The binder, a nanobody, covered a mostly helical surface of an FkbM family methyltransferase from an Actinomycetes bacterium, where proline, leucine and alanine side chains lay alongside an arginine and a loop aspartate. All structures and effects on binding described here were computed predictions, not measurements.

Target sequence: MHRLPPALAAAATPRILELLGDGPGRVLELGFAGIHARPLELAGWEVVVVEPDPVRVEQARQRGAQVVDRPEDRFDAVVAPAGAGLEGIEAARAIIVARDGSVHERR

Starting nanobody sequence: QVQLQESGGGLVQAGGSLRLSCAASGSDISNFMVGWYRQAPGKQRELVAVILDSYTRYADSVKGRFTISRDNAKNTVYLQMDSLRPEDTAVYYCNAFDAGGSFEDYWGQGTQVTVSS

This is the structural model for those sequences.
């Protein structure tokens, strides 16, 4: 999993919203420490955050994110960095943020 | 540090139009997520519309009647309100959220919109 600088990850938000569209529904944010949670919530999504780096979990919570260790539900979409392991995640759509900050929908 | 100043509110007859402005100073908000909220007496503040870059979203109650837009050269976000109804009467607030920086919300003081029947 490739970690982006926070500013580059945040700059991806408009493209994520363009591809994903509006809620309602449930979105999993994986590996961005909750950077996208508030914008996705304002777009009408219920957002769940998984942050594999335990040092960054508290940062995600300080941003107001609902952080879980292991997602047990299905999601309408996952937002994840390139190279993230999506094994065990049930999501209808996958929005991938590449190392250069570009965004694409995987499928 | 960001200061937001709303303007454009007033008294208007039902069916009329108003354009609200949210002018920002202190920092460029072109990459902030900016929203209009409203609060009627005795009710909770509710989201009316939001804009980030080209993405926009509207509350169901205003969809098709209100349009959010921004002019980055003027560091200003607008809410065009058409086909106004008495139930649109509220104080309208601008909020700017810095998702890539401080994760702070900045609020304006509000502007009163009153729609008479």
């Amino acid at each position: 999993m490739h970690r982006l600088p926070p500013a580059l990850a945040a700059a991806a938000t408009p493209r994520i919203l363009e591809l994903l569209g509006d809620g309602p529904g449930r979105v999993l944010e994986l590996g961005f420490a909750g950077i996208h949670a508030r914008p996705l919530e304002l777009a009408g999504w219920e957002v769940v955050v998984v942050e594999p780096d335990p040092v960054r979990v508290e940062q995600a919570r300080q941003r107001g994110a609902q952080v879980v260790d292991r997602p047990e539900d299905r999601f309408d979409a996952v937002v994840a960095p390139a190279g993230a392991g999506l094994e065990g995640i049930e999501a209808a759509r996958a929005i991938i943020v590449a190392r250069d900050g570009s965004v694409h929908e995987r499928r | 540090q960001v200061q937001l100043q709303e303007s454009g509110g007033g008294l208007v007859q039902a069916g009329g139009s108003l354009r609200l402005s949210c002018a920002a100073s202190g920092s460029d908000i072109s990459n902030f997520m900016v929203g209009w909220y409203r609060q009627a007496p005795g009710k909770q503040r509710e989201l009316v519309a939001v804009i980030l870059d080209s993405y926009t979203r509207y509350a169901d109650s205003v969809k098709g009647r209100f349009t959010i837009s921004r002019d980055n050269a003027k560091n200003t976000v607008y809410l065009q309100m058409d086909s106004l109804r008495p139930e649109d009467t509220a104080v309208y607030y601008c909020n700017a959220f810095d998702a890539g920086g401080s994760f702070e919300d900045y609020w304006g003081q509000g502007t009163q919109v009153t729609v008479s029947s």

Numbering is sequential along each chain, not by an antibody scheme, and residues belong to the binder unless assigned to the target. Initially, CDR1 residue Met33 rested on target Pro39 and Leu42. CDR2 covered target Thr13, Pro14, Leu17, Asp22 and Ala43. CDR3 lay against target Ile35, Arg38, Pro39 and Arg63, with Asp105 forming a salt bridge to target Arg38.

The CDR3 substitutions A99I and G101P were predicted to strengthen binding. Ala99 had grazed target Ala10 and Pro39, and the larger Ile99 also brushed target Thr13 and Pro14. Position 101 made no stable contact before or after. Isoleucine may have filled space over the helix while proline stiffened the loop, but their effects were not separated. Both entered the baseline, the best design so far, on which each new variant was built.

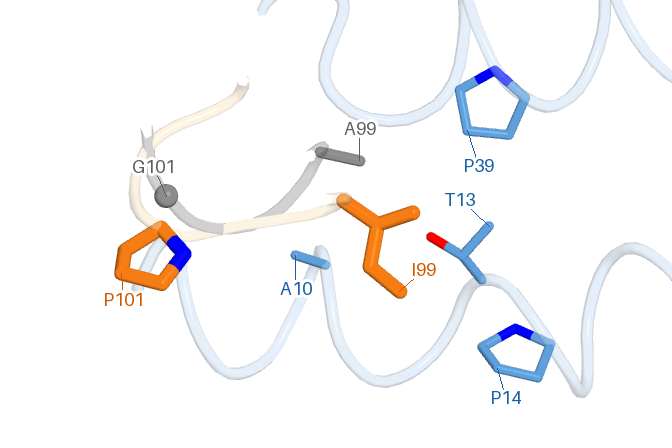
A99I and G101P near target Ala10, Thr13, Pro14 and Pro39, with old side chains gray, new ones orange and target residues blue. Only one of the repeated predictions is pictured each time, with dashes for its possible hydrogen bonds; only those that persist from model to model count as bonds in the text.

The substitution set Y55I and I99R was predicted to underperform the baseline by a wide margin. In CDR2, Tyr55 had lain against target Leu17, Asp22 and Ala43, hydrogen bonding to the aspartate. The variant could not be placed reliably, so its contacts were unknown. Removing the ring and bringing a charge near a largely nonpolar patch were both plausible causes.

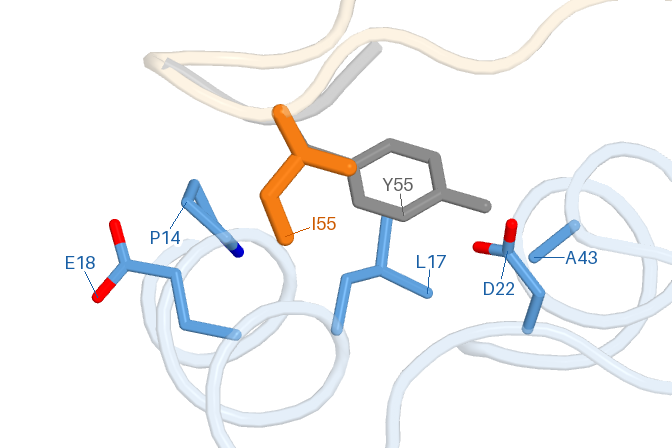
Y55I, overlaid on the baseline pose, near target Leu17, Asp22 and Ala43.

Against the baseline, the D53E and F97T variant lost heavily on predicted affinity. Glu53 in CDR2 touched target Pro14 as Asp53 had. In CDR3, Phe97 had covered target Arg38 and Pro39, whereas Thr97 scarcely reached the arginine, and Phe103 left target Ile35. Ile99 and Pro101 gained contacts, which apparently did not make up for the missing hydrophobic bulk.

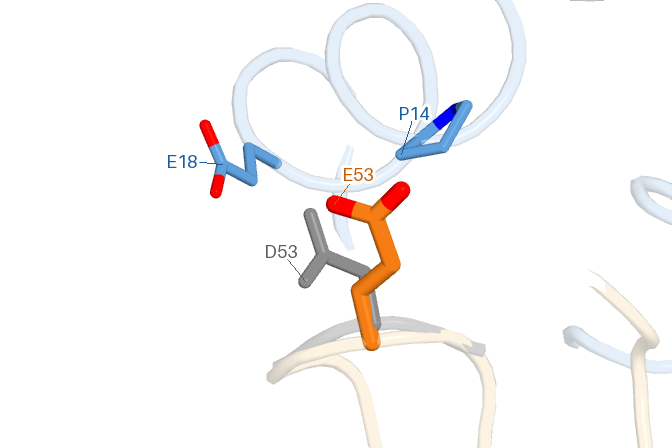
D53E beside target Pro14 and Glu18.

Under F97L and F103Y, both in CDR3, modelled affinity held about steady. Leu97 preserved the packing against target Arg38 and Pro39, suggesting that a ring was not essential there. Tyr103 kept the contacts with target Ile35 and Arg63 and added hydrogen bonds to the backbone of target Gly34 and Arg38. These brought no evident benefit, and neither substitution was retained.

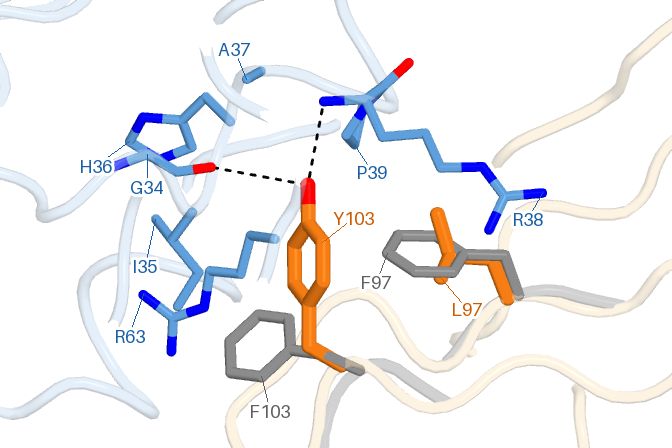
F97L and F103Y among target Gly34, Ile35, Arg38, Pro39 and Arg63.

Introducing Y55K in CDR2 and N95G in CDR3 greatly weakened predicted binding. No dependable binding mode emerged. Although lysine could in principle pair with target Asp22, it lacked the flat face that Tyr55 had presented to target Leu17. Asn95 had only skimmed target Arg38, but glycine may have loosened the base of the loop.

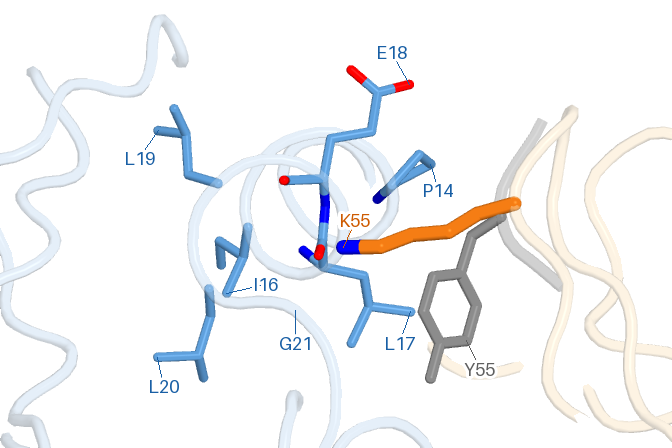
Y55K, overlaid on the baseline pose, near target Leu17, Glu18 and Gly21.

The CDR2 pair D53N and R57Y fell far short of the baseline in computed binding. Asn53 stayed on target Pro14 and removed a negative charge near target Glu18. Arg57, however, had hydrogen bonded to the backbone of target Leu42 and Ala43, while Tyr57 merely leaned on target Asp22. Tyr55 also lost its hydrogen bond to that aspartate. These polar losses probably outweighed any relief of repulsion.

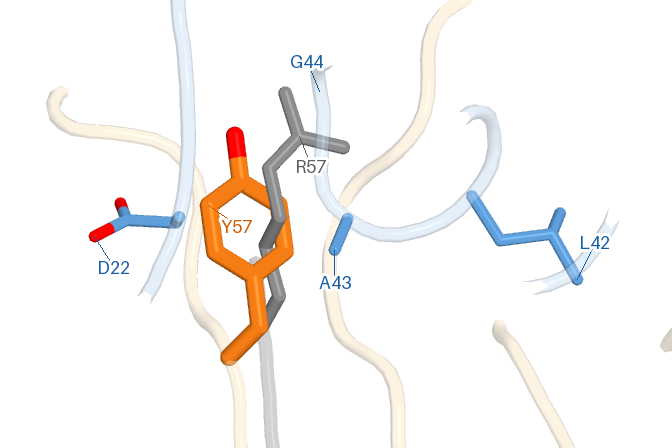
R57Y beside target Asp22, Leu42, Ala43 and Gly44.

Compared with the baseline, the D53E and Y55F variant won on predicted affinity. Glu53 remained on target Pro14 without the close approach to target Glu18 that Asp53 had made. Phe55 gave up the hydrogen bond to target Asp22 but kept the ring's packing and extended it to target Gly21. Framework Leu47 met target Leu42, and Arg57 reached target Gly44 while losing its bond to the target Leu42 backbone. Less repulsion, better nonpolar fit or both could have been responsible. Both substitutions joined the baseline.

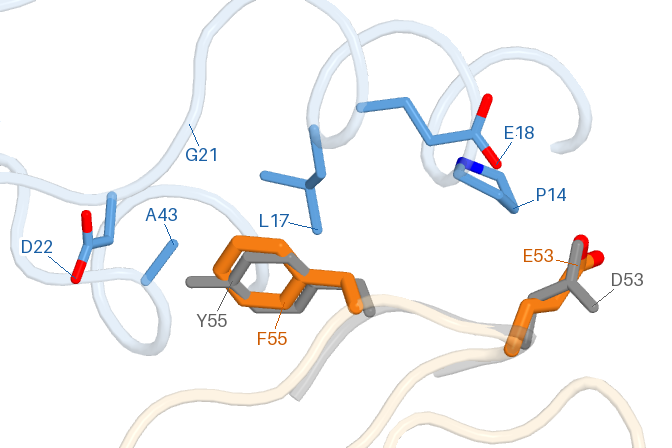
D53E and Y55F with target Pro14, Leu17, Glu18, Gly21, Asp22 and Ala43.

With M33W in CDR1 and V50L in CDR2, expected affinity dropped sharply. Met33 had nestled among target Leu17, Pro39 and Leu42, with Val50 also on target Leu42. The variant adopted a different pose, in which Trp33 met target Thr13 and Leu50 met target Pro39 and Leu42. The rigid indole may have been too large for a site that accommodated flexible methionine.

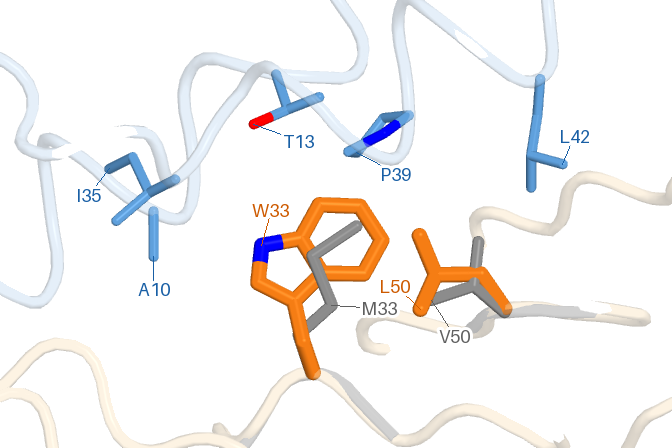
M33W and V50L, with the old binder overlaid on the new pose, near target Thr13, Pro39 and Leu42.

The CDR3 substitutions F97L and G100T left predicted binding essentially as it was. Leucine again stood in for phenylalanine on target Arg38 and Pro39, and Thr100, like Gly100, only grazed target Ala10. New packing by Ile99 on target Ala10 and Thr13, and by Pro101 on target Pro6, gave no apparent advantage. The baseline was kept.

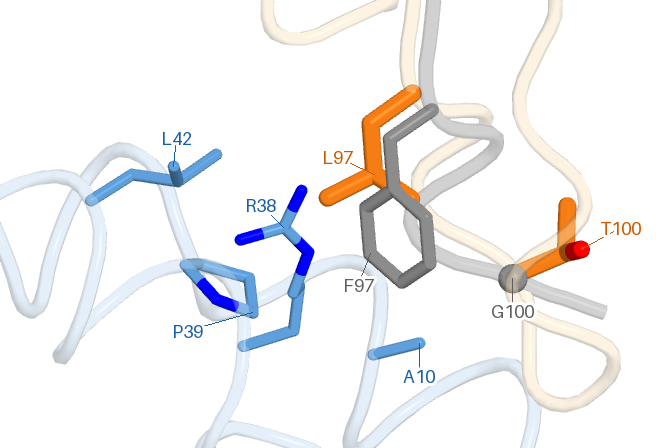
F97L and G100T with target Ala10, Arg38, Pro39 and Leu42.

The set S54F and F97I was computed to underperform the baseline. Position 54 in CDR2 made no lasting contact with either side chain. Ile97 lost the hold of Phe97 on target Pro39 and only brushed target Arg38 and Leu42. Since leucine had been tolerated, shape seemed to matter here as well as hydrophobicity, with branching near the backbone fitting less well.

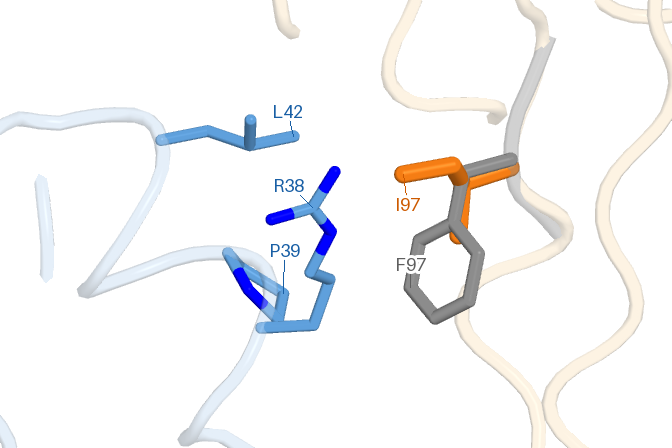
F97I beside target Arg38, Pro39 and Leu42.

Relative to the baseline, the R57T and N95W variant lost substantially on modelled affinity. Arg57 had formed a salt bridge with target Asp22 and a hydrogen bond to the target Ala43 backbone, while Asn95 in this baseline hydrogen bonded to target Arg38. The variant's placement was uncertain. Threonine was presumably too short to replace arginine, and tryptophan may have crowded the base of CDR3.

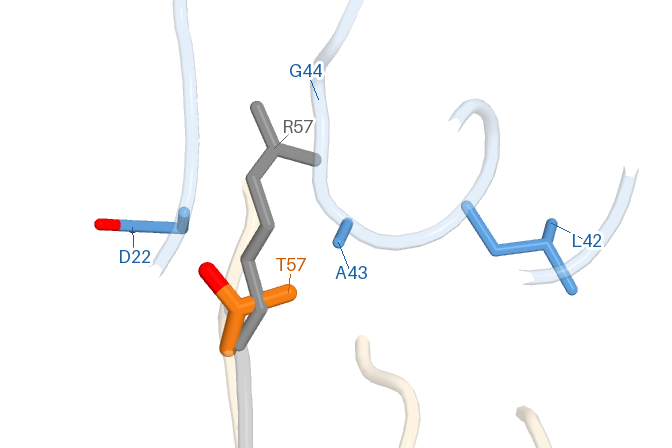
R57T, overlaid on the baseline pose, near target Asp22, Ala43 and Gly44.

Under the CDR2 substitutions V50W and R57H, predicted affinity went down. Val50 had touched only target Leu42, whereas Trp50 bonded to its backbone and also reached target Leu17 and Ala43. His57 offered target Asp22 a hydrogen bond in place of the salt bridge. Meanwhile, Phe55 left target Asp22 and Ala43, and Leu47 left target Leu42. The lost charge pair and disturbed neighbors may have cost more than the indole added.

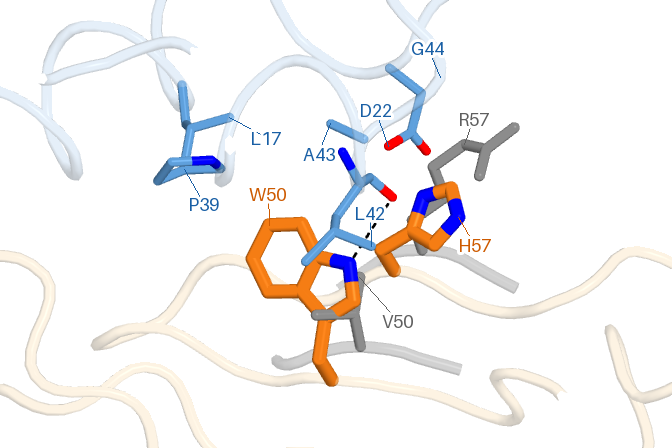
V50W and R57H among target Leu17, Asp22, Leu42 and Ala43.

Placing E53K and F55H in CDR2 was predicted to weaken binding. Lys53 still touched target Pro14 but formed no salt bridge with target Glu18. His55 retained target Leu17 and hydrogen bonded to target Asp22, yet no longer covered target Gly21 or Ala43. Leu47 and Val50 both parted from target Leu42. The smaller, more polar ring may have suited this patch less well.

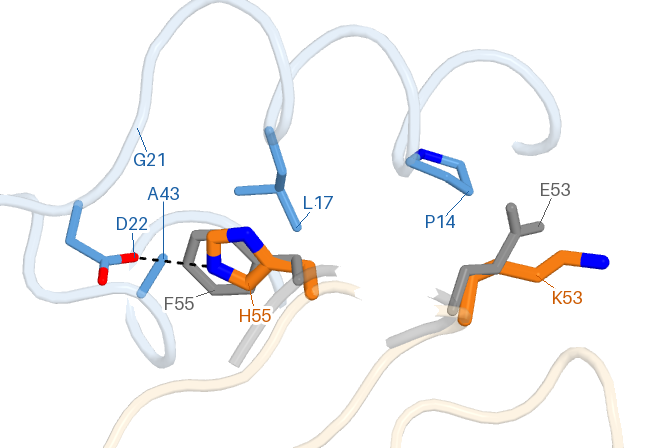
E53K and F55H with target Pro14, Leu17, Gly21, Asp22 and Ala43.

The CDR2 combination of S54V and R57H trailed far behind the baseline in predicted binding. Ser54 had made no stable contact, Arg57 had engaged target Asp22, Ala43 and Gly44, and the variant yielded no trustworthy pose. Losing arginine probably contributed, but the contacts did not explain why histidine fared worse here than alongside Trp50.

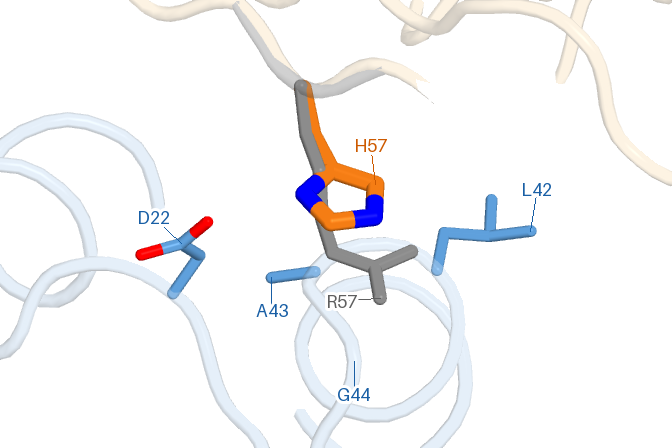
R57H, overlaid on the baseline pose, near target Asp22, Ala43 and Gly44.

Against the baseline, the E53V and F97D variant lost by a large margin on computed affinity. Val53 maintained the contact with target Pro14, but Asp97 abandoned target Arg38 and Pro39, despite a charge complementary to the arginine. The pose shifted, and Phe55 moved from target Gly21 and Asp22 onto target Leu42. Position 97 appeared to need nonpolar packing more than an opposite charge.

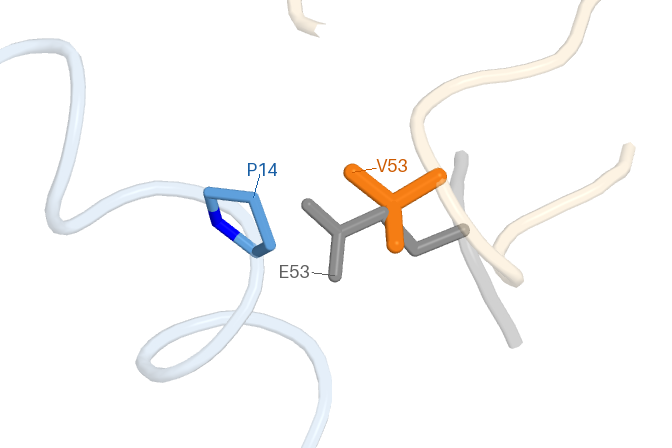
E53V beside target Pro14.

With F55Y and F97N, modelled affinity fell steeply. The restored Tyr55 regained its hydrogen bond to target Asp22 and gave up target Gly21. Asn97 held neither target Arg38 nor Pro39, and Phe103 came away from target Ile35. Because tyrosine had been accommodated in earlier baselines, the small polar residue at 97 was the likelier main cause.

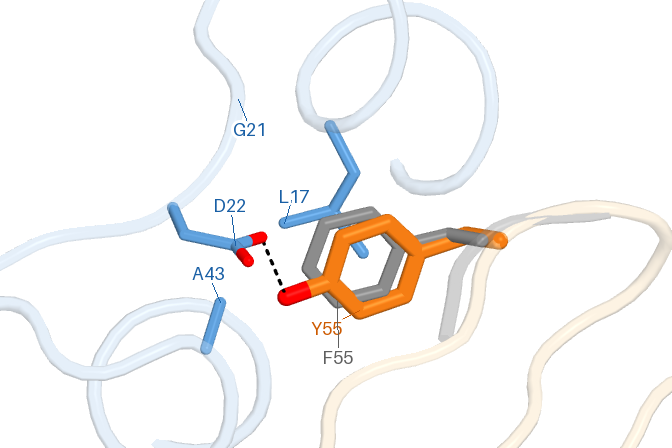
F55Y with target Leu17, Gly21, Asp22 and Ala43.

The CDR3 substitutions N95L and G100K weakened predicted binding. Leu95 could not reproduce the hydrogen bond from Asn95 to target Arg38 and made only glancing contact with it. Lys100, like glycine, hardly touched target Ala10. The missing bond was a plausible cause, although replacing a loop glycine may also have mattered.

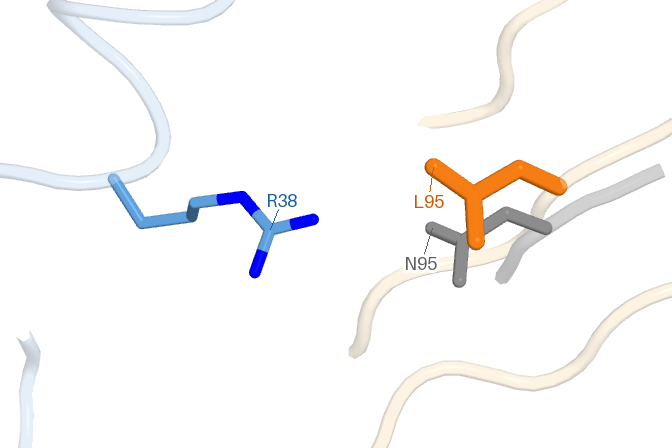
N95L beside target Arg38.

The best design overall carried D53E, Y55F, A99I and G101P. It was predicted to bind better than the starting nanobody, and its interface was modelled with confidence.

Final nanobody sequence: QVQLQESGGGLVQAGGSLRLSCAASGSDISNFMVGWYRQAPGKQRELVAVILESFTRYADSVKGRFTISRDNAKNTVYLQMDSLRPEDTAVYYCNAFDIGPSFEDYWGQGTQVTVSS

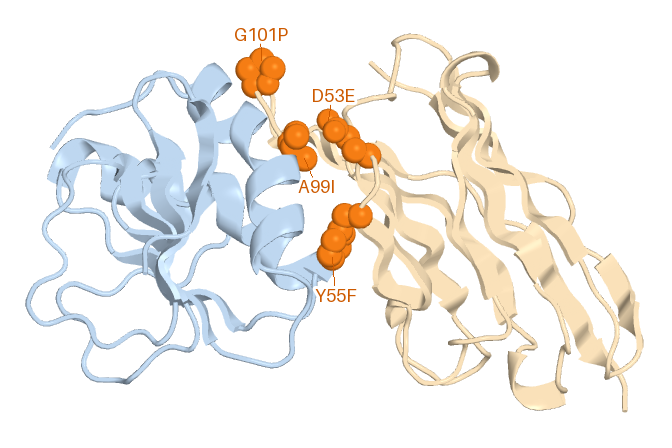
The whole final complex, with the target pale blue, the binder pale orange and side chains that differ from the start as orange spheres.

Because substitutions came in pairs, preferences at single positions remained inferences. The predictions favored a nonpolar center, with Met33, Leu47 and Val50 around target Leu42, Phe55 across target Leu17 and Ala43, and phenylalanine or leucine at 97 against target Arg38 and Pro39. Leu52, Glu53 and Ile99 covered target Pro14, with Pro101 in the CDR3 loop, and either phenylalanine or tyrosine served at 103 on target Ile35. The favored polar anchors were Arg57 at target Asp22, and Asn95 and Asp105 at target Arg38. The predictions disfavored variants that replaced Arg57 or Asn95, put polar or beta-branched residues at 97, removed the six-membered ring at 55, or introduced tryptophan at 33 or 50.